# Fitting a minibinder to a YkgJ family protein

Burying a greasy side chain is usually favorable, but burying a polar one costs it the water it was bonded to. A binder for this site on a YkgJ family cysteine cluster protein from Campylobacterales faced both situations, since aromatic rings and methionines lay among serines and charged groups.

The target sequence: MKNFVSIENKSFSFSSCDGCGAKCCSGLYGSNFSELTIDEFEKVYKHFVILFSFSEMGYLKANLIISRVTEHCVYIKNNICTIYDKRPNVCKNYPLSPSPSNDIYIDTNCPALESGSNIINDGKINPSFHNELFENYQDKFMKSHFYLEKFNKEDFEIALIIRGMNFYKYKHPSSDEYLQMHLESLLLL

The starting binder, 65 residues long: MKELIMSEIKTYDFTEEQQQDILENFIGVMSDSGFPDEYPENMPPEKLLRTLRRFIEYYPEYGMR

Predicted complex (target, then binder):
Amino acid sequence: MKNFVSIENKSFSFSSCDGCGAKCCSGLYGSNFSELTIDEFEKVYKHFVILFSFSEMGYLKANLIISRVTEHCVYIKNNICTIYDKRPNVCKNYPLSPSPSNDIYIDTNCPALESGSNIINDGKINPSFHNELFENYQDKFMKSHFYLEKFNKEDFEIALIIRGMNFYKYKHPSSDEYLQMHLESLLLL
Amino acid sequence: MKELIMSEIKTYDFTEEQQQDILENFIGVMSDSGFPDEYPENMPPEKLLRTLRRFIEYYPEYGMR
Repeated sequence: MKNFVSIENKSFSFSSCDGCGAKCCSGLYGSNFSELTIDEFEKVYKHFVILFSFSEMGYLKANLIISRVTEHCVYIKNNICTIYDKRPNVCKNYPLSPSPSNDIYIDTNCPALESGSNIINDGKINPSFHNELFENYQDKFMKSHFYLEKFNKEDFEIALIIRGMNFYKYKHPSSDEYLQMHLESLLLL
Repeated sequence: MKELIMSEIKTYDFTEEQQQDILENFIGVMSDSGFPDEYPENMPPEKLLRTLRRFIEYYPEYGMR
């Protein structure tokens, strides 16, 4: 399982993913889905199913679907990602994750964190490891949230259940650009 | 913590209905982040208010009043 902690006032080193067995791409280790912001839909919808979930407070969230049960992502062959250049941001940023407050979190269970090059110094990300998503994530997240809030929740229906969590699809044709990408992604089911 | 958030919201030119909507929306979004340190009750006041001010900038009716 993953264990995300804030990088604030902490230091970490990262070696490589060569020996990790593609753990971050495995449903066995809890990598079944990841939240998306709408700005990322265009990058991912041709390779990954996009489905929606409702938060505990009832707000609509978009999700990238990686696996359904315990299997690896379909793009992993011999523990190597076959779509390396087209990876979603969540896969590119791992073991790091941005957050709505603009803090950065790191998965301390990533096997590559024990040695290698210094990627975090006293809460600061080494520029060679930097991803532009981190600089603007809060803005993308909040813009995405209010965009999705405008959709009518009654226009969604259950399409998939993963680990007891319901995932929804839009019920109708739509002129909305992001719902069109979502609907096209369903061809990958 | 709700009192601090609402006090900050009230410095803006929103209706009471909008104020309540912003409060509930912000608490819900931050509480659903999956990072316990992001929950409003766990954020230092300065960080909480800074995050809230940024959140308000994306509220659909911001700047309409």

All structures and outcomes here were computed, and no affinity was measured. Each variant was built on the baseline, the best design up to that point, and compared with it.

## 1. Positions 55 and 59

The first variant put arginine in place of both Phe55 and Tyr59 in the binder's third helix. Phe55 had rested against the target's Met142, His145 and Phe146, and Tyr59 against Phe146.

It was a poorer predicted binder and was set aside. Arg55 shifted toward the target's Gln138 and Phe141, keeping Met142, while Arg59 stayed on Phe146. This largely nonpolar patch probably suited rings better than charges.

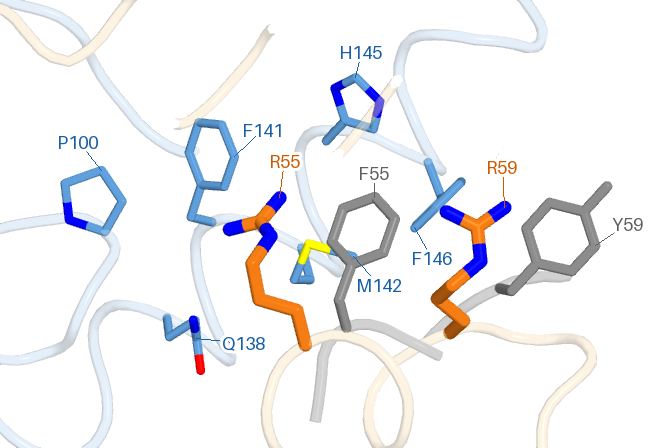
Arginine in place of Phe55 and Tyr59 near target Met142 and Phe146, with old side chains gray, new ones orange and target residues blue. The close-ups each come from a single predicted structure, whose polar contacts are dashed; the discussion ignores those that don't recur across predictions.

## 2. Position 28

Phenylalanine went in place of Gly28, a second-helix residue that only grazed the target's Met57 and Tyr59.

Predicted binding was poorer, so glycine stayed. The ring reached both residues plus the target's Ser55 and His145, but the salt bridge from binder Arg54 to target Asp139 disappeared. The added bulk may have nudged the binder out of register.

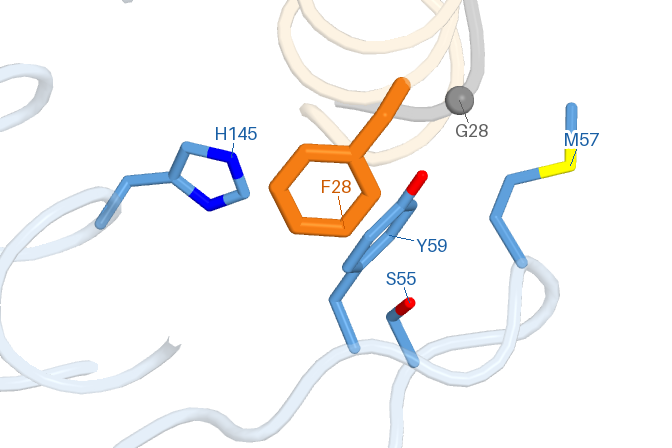
Phenylalanine in place of Gly28, with target Ser55, Met57, Tyr59 and His145.

## 3. Position 32

Asp32, also in the second helix, lay against the target's Ser55 and formed a salt bridge with its Lys61. This variant had glutamate in its place.

The result was a poorer predicted binder, and it was dropped. Glu32 hydrogen-bonded to the backbone of target Glu56 and lost Lys61. The charge was unchanged, so the longer side chain probably overshot.

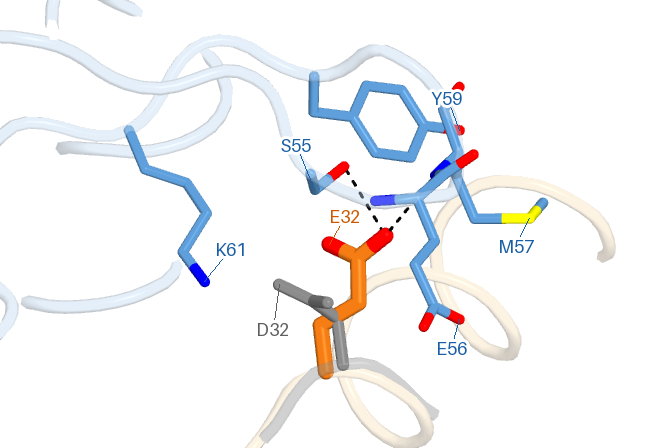
Glutamate in place of Asp32, with target Ser55, Glu56 and Lys61.

## 4. Positions 30 and 54

Alanine went in place of Met30, which touched the target's Pro100, and asparagine in place of Arg54, which lay along target Gln138 and Met142 and paired with Asp139.

This pair also made a poorer predicted binder and was discarded. Ala30 had no lasting contact, and Asn54 hardly reached the target. Either the lost packing or the lost salt bridge could have been responsible.

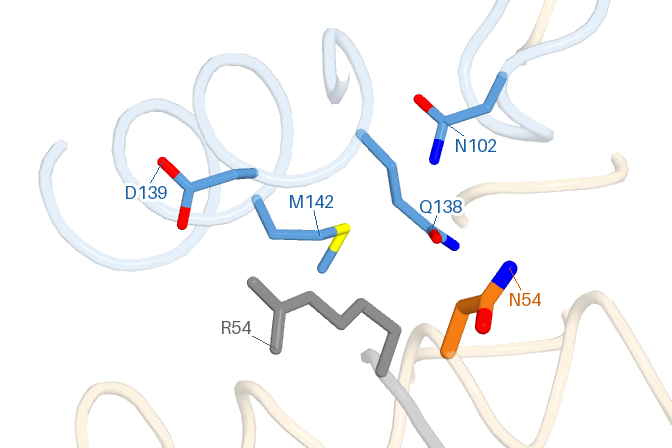
Asparagine in place of Arg54, with target Gln138, Asp139 and Met142.

## 5. Position 37

In the loop after the binder's second helix, glycine went in place of Asp37, which had leaned on the target's Tyr105.

The variant was a better predicted binder and became the baseline. Gly37 merely brushed Tyr105, but binder Glu38 gained contact with target Pro100, and binder Met43 with Ser101. Glycine may have let the loop settle, or it may have helped to remove a negative charge from a loop near the target's Asp103.

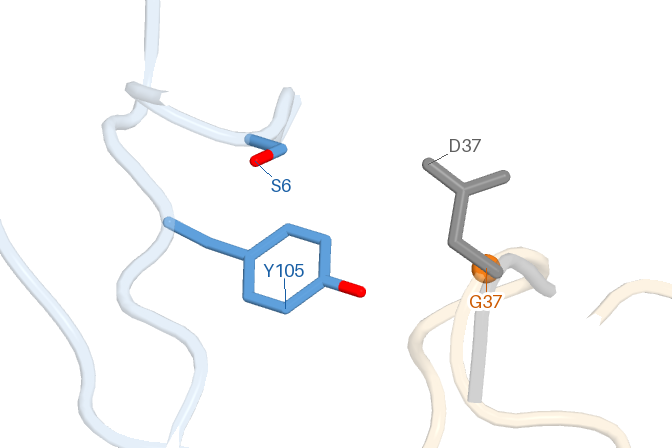
Glycine in place of Asp37, with target Ser6 and Tyr105.

## 6. Positions 45 and 58

The third helix received aspartate in place of Pro45, which had no regular target contact, and leucine in place of Tyr58, which lay across the target's Asp139, Met142, Lys143 and Phe146.

Together they gave a better predicted binder, and both were carried forward. Leu58 covered the same residues, suggesting that an aromatic ring was unnecessary there, while Asp45 stayed off the interface. The contacts did not explain the gain.

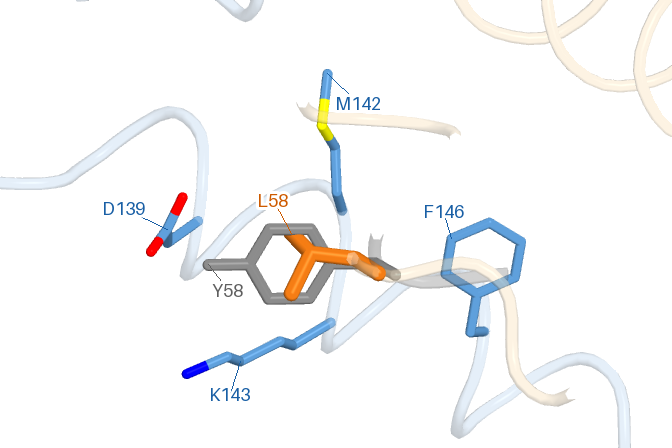
Leucine in place of Tyr58, with target Asp139, Met142, Lys143 and Phe146.

## 7. Positions 35 and 47

Leucine went in place of Phe35, a loop residue nestled against the target's Phe4, Ser99 and Tyr105. Arginine went in place of Lys47, the third-helix partner of target Asp103.

Predicted binding was about the same, and the baseline stood. Leu35 kept both aromatic neighbors but lost Ser99, while Arg47 kept Asp103 and added a salt bridge to target Glu8. Both mutations may have been tolerated, or their effects may have canceled.

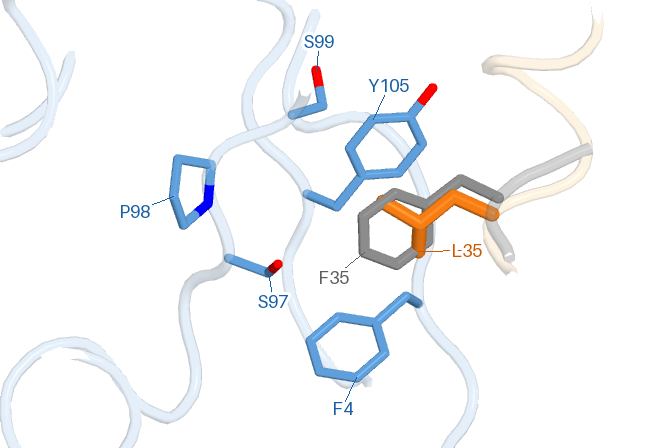
Leucine in place of Phe35, with target Phe4, Ser99 and Tyr105.

## 8. Position 58

Next came aspartate in place of Leu58, which spanned the target's Asp139, Met142, Lys143 and Phe146.

This was a far poorer predicted binder, and leucine was retained. Asp58 made only glancing contact with Asp139, and the binder lost both Arg54's salt bridge and Asn25's hydrogen bond to target His145. A short carboxylate probably could not cover the nonpolar surface and was repelled by Asp139.

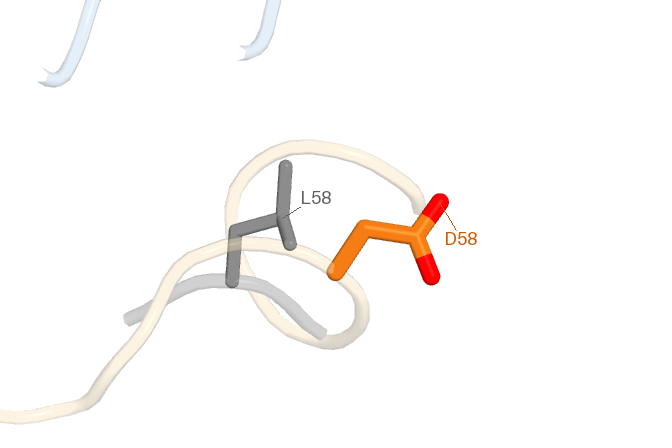
Aspartate in place of Leu58, with the old binder laid onto the new pose.

## 9. Positions 18 and 30

The second helix took asparagine in place of Gln18, which made no lasting target contact, and histidine in place of Met30, which touched target Pro100.

A better predicted binder emerged, and both mutations joined the baseline. His30 lay against Ser101 as well as Pro100, and binder Asp32 gained a hydrogen bond to the backbone of target Met57, though Leu58 slipped off Lys143 and Phe146. A flat, polar ring plausibly suited the proline and serine, but a contribution from Asn18, still off the interface, could not be excluded.

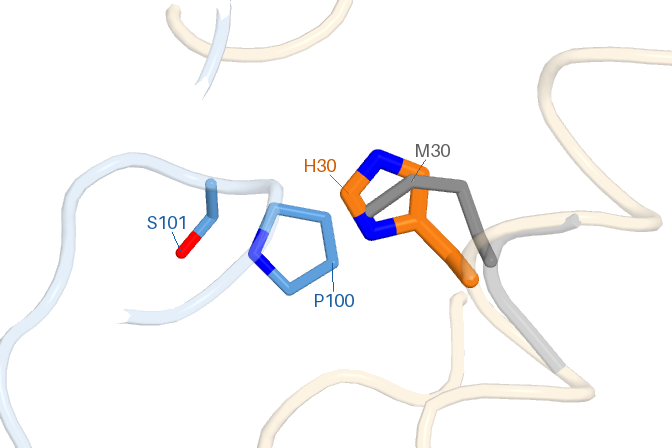
Histidine in place of Met30, with target Pro100 and Ser101.

## 10. Positions 25 and 58

Serine went in place of Asn25, which hydrogen-bonded to the target's His145 and touched Phe146. Glutamine went in place of Leu58, by then resting on target Gln138, Asp139 and Met142.

The combination was a poorer predicted binder and was not kept. Ser25 lost the hydrogen bond, perhaps for lack of reach, and Gln58 set a polar amide against Met142. Binder Arg54 also lost its salt bridge.

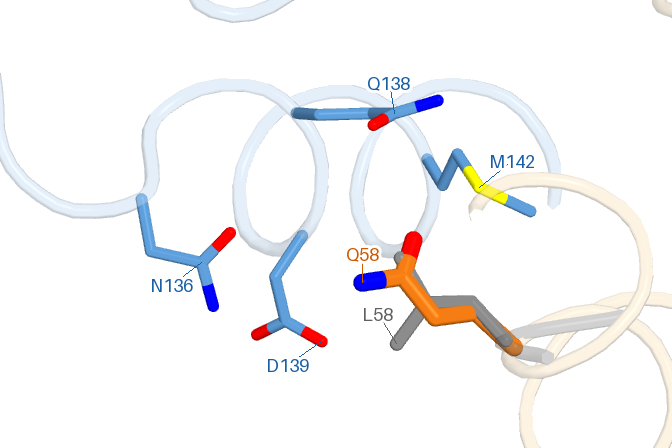
Glutamine in place of Leu58, with target Gln138, Asp139 and Met142.

## 11. Positions 32 and 54

This variant had leucine in place of Asp32 and isoleucine in place of Arg54. Asp32 had hydrogen-bonded to the target's Ser55, Met57 and Lys61, and Arg54 had touched Gln138 and paired with Asp139.

It proved a poorer predicted binder, leaving the baseline unchanged. Leu32 lay against target Lys61, Pro100 and Phe141, and Ile54 against Gln138. The new nonpolar contact apparently did not repay the lost polar bonds.

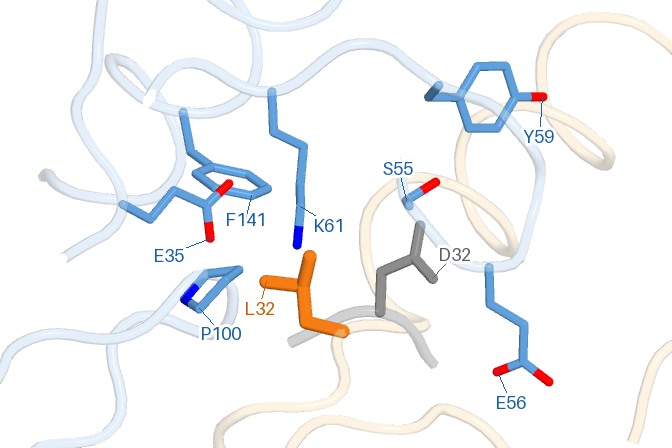
Leucine in place of Asp32, with target Ser55, Lys61, Pro100 and Phe141.

## 12. Positions 38 and 55

Valine went in place of Glu38, the loop residue hydrogen-bonded to the target's Ser99, Ser101 and Tyr105. Isoleucine went in place of Phe55, which sat on target Met142 and Phe146.

The variant was a far poorer predicted binder and was abandoned. It could not be placed reliably on the target, so no new contacts could be read. Valine cannot form glutamate's side-chain hydrogen bonds, a plausible cause, though losing the ring may also have mattered.

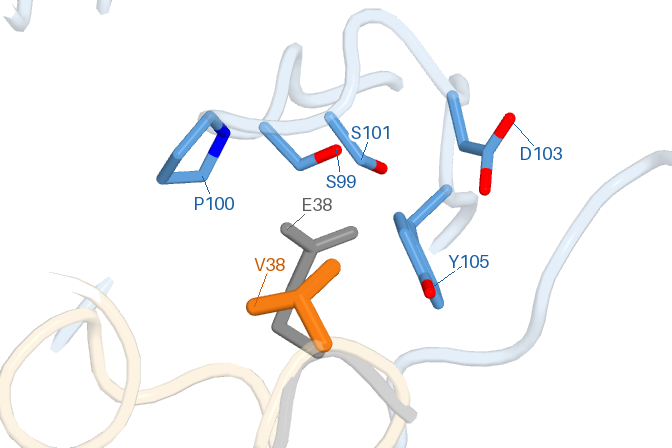
Valine in place of Glu38, with target Ser99, Ser101 and Tyr105.

## 13. Positions 38 and 51

Here aspartate stood in place of Glu38, with its bonds to the target's Ser99, Ser101 and Tyr105. Valine stood in place of Thr51, a third-helix residue touching target Ser101 and joined to Gln138 by a backbone hydrogen bond.

Predicted binding hardly changed, so neither was adopted. Asp38 still bonded to both serines and kept a backbone hydrogen bond with Tyr105, while Val51 reproduced threonine's contacts. A shorter carboxylate seemed adequate, and the threonine hydroxyl dispensable.

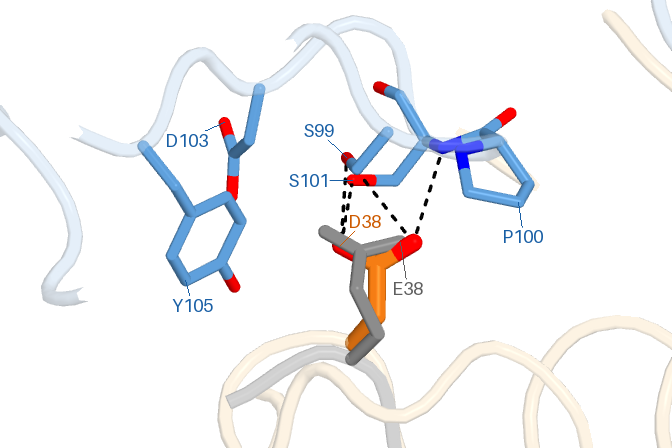
Aspartate in place of Glu38, with target Ser99, Ser101, Asp103 and Tyr105.

## 14. Positions 59 and 63

Near the binder's C-terminus, phenylalanine went in place of Tyr59, which rested on target Phe146, and tyrosine in place of Gly63, which skimmed the same ring.

The outcome was a far poorer predicted binder, and both were dropped. Phe59 kept Phe146, and Tyr63 scarcely met target Glu149. Farther off, binder Asp32 traded its bonds to Ser55 and Met57 for a salt bridge with Lys61. The local contacts did not account for so large a decline.

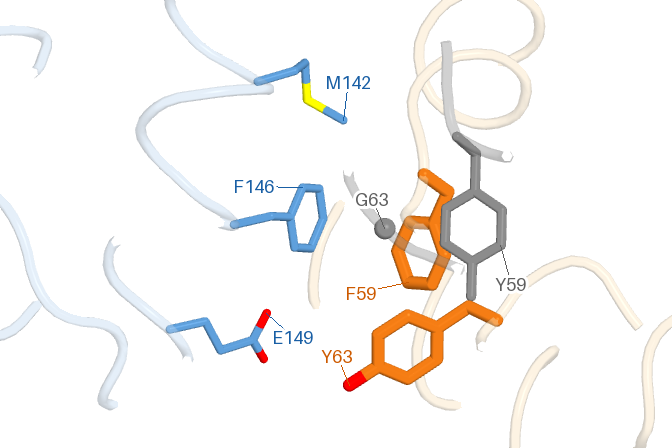
Phenylalanine in place of Tyr59 and tyrosine in place of Gly63, with target Met142, Phe146 and Glu149.

## 15. Positions 29 and 63

Tryptophan went in place of Val29, a second-helix residue tucked against the target's Tyr59, Phe141 and His145. Tyrosine again went in place of Gly63, at the fringe of target Phe146.

This made a poorer predicted binder and went no further. Trp29 left target Tyr59 and reached Pro100 and Met142, while Tyr63 bonded to Glu149 and the Phe146 backbone. Binder His30, however, lost Pro100 and Ser101. Tryptophan may have crowded out its neighbor, though Tyr63 could share the blame.

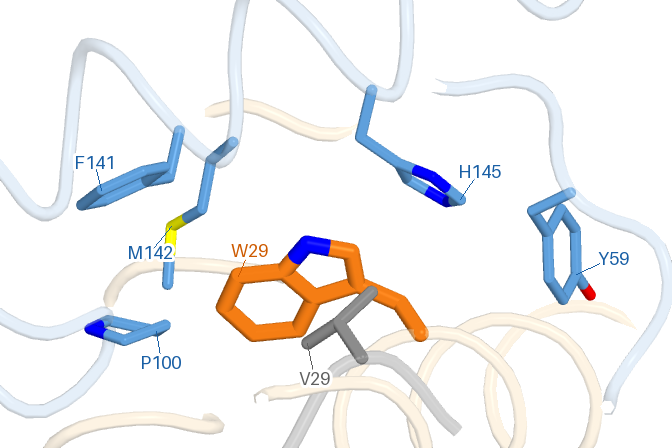
Tryptophan in place of Val29, with target Tyr59, Pro100, Phe141, Met142 and His145.

## 16. Positions 29 and 55

Threonine went in place of Val29, beside the target's Tyr59, Phe141 and His145, and tryptophan in place of Phe55, on its Met142 and Phe146.

The variant was neither a better nor a poorer predicted binder, and the baseline remained. Both new residues kept their predecessors' partners, probably because threonine has valine's shape and tryptophan still offers an aromatic face.

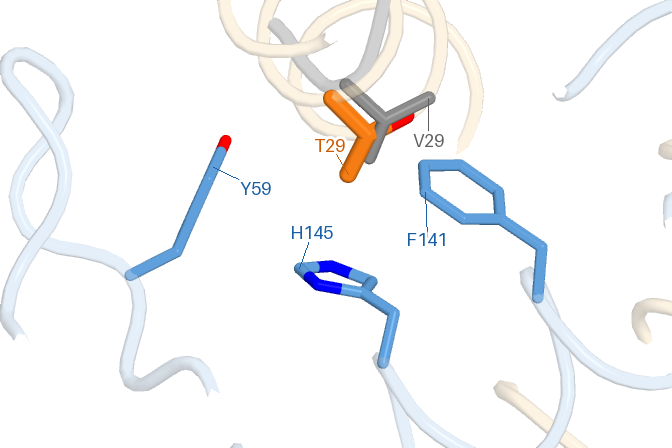
Threonine in place of Val29, with target Tyr59, Phe141 and His145.

## 17. Position 38

Arginine went in place of Glu38, which bonded to the target's Ser99, Ser101 and Tyr105 while sitting near the like charge of Asp103.

It was a far poorer predicted binder and was not adopted. Arg38 only grazed Tyr105, and binder Asp32 lost its bonds to Ser55 and Met57. Despite the nearby acid, this spot apparently called for a hydrogen-bond acceptor, which glutamate and aspartate supplied and arginine and valine did not.

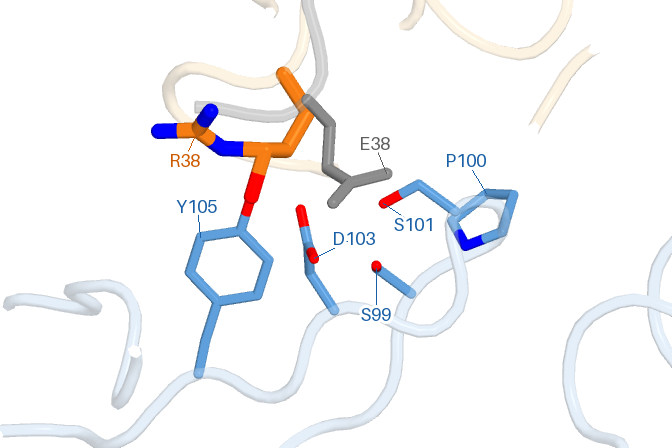
Arginine in place of Glu38, with target Ser99, Ser101, Asp103 and Tyr105.

## What this target wants from a binder

The best design was variant 9, a far better predicted binder than the start, with a confidently modelled interface. It carried Asn18, His30, Gly37, Asp45 and Leu58.

Its sequence: MKELIMSEIKTYDFTEENQQDILENFIGVHSDSGFPGEYPENMPDEKLLRTLRRFIELYPEYGMR

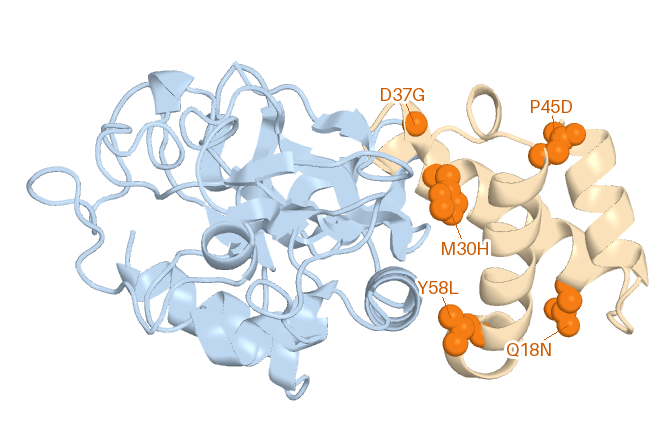
The final complex, with the target pale blue, the binder pale orange and the side chains that differ from the start as orange spheres.

The predictions favored carboxylates at two binder positions: glutamate or aspartate at 38, facing the target's Ser99 and Ser101, and aspartate specifically at 32, facing Ser55, Met57 and Lys61. Glycine was preferred to aspartate at 37. The best design also set His30 against target Pro100 and bonded Asn25 to His145, Lys47 to Asp103 and Arg54 to Asp139, though none of these was tested alone.

Against the target helix bearing Phe141, Met142 and Phe146, the predictions leaned toward a small branched residue at binder position 29, an aromatic at 55, leucine at 58 and the original tyrosine at 59. Position 35 appeared to accept phenylalanine or leucine against target Phe4 and Tyr105.

They argued against charge at 55, 58 and 59, against removing the carboxylate at 38, and against large rings at 28 and possibly 29 and 63. Added bulk often made new contacts at the expense of existing ones, without improving predicted binding.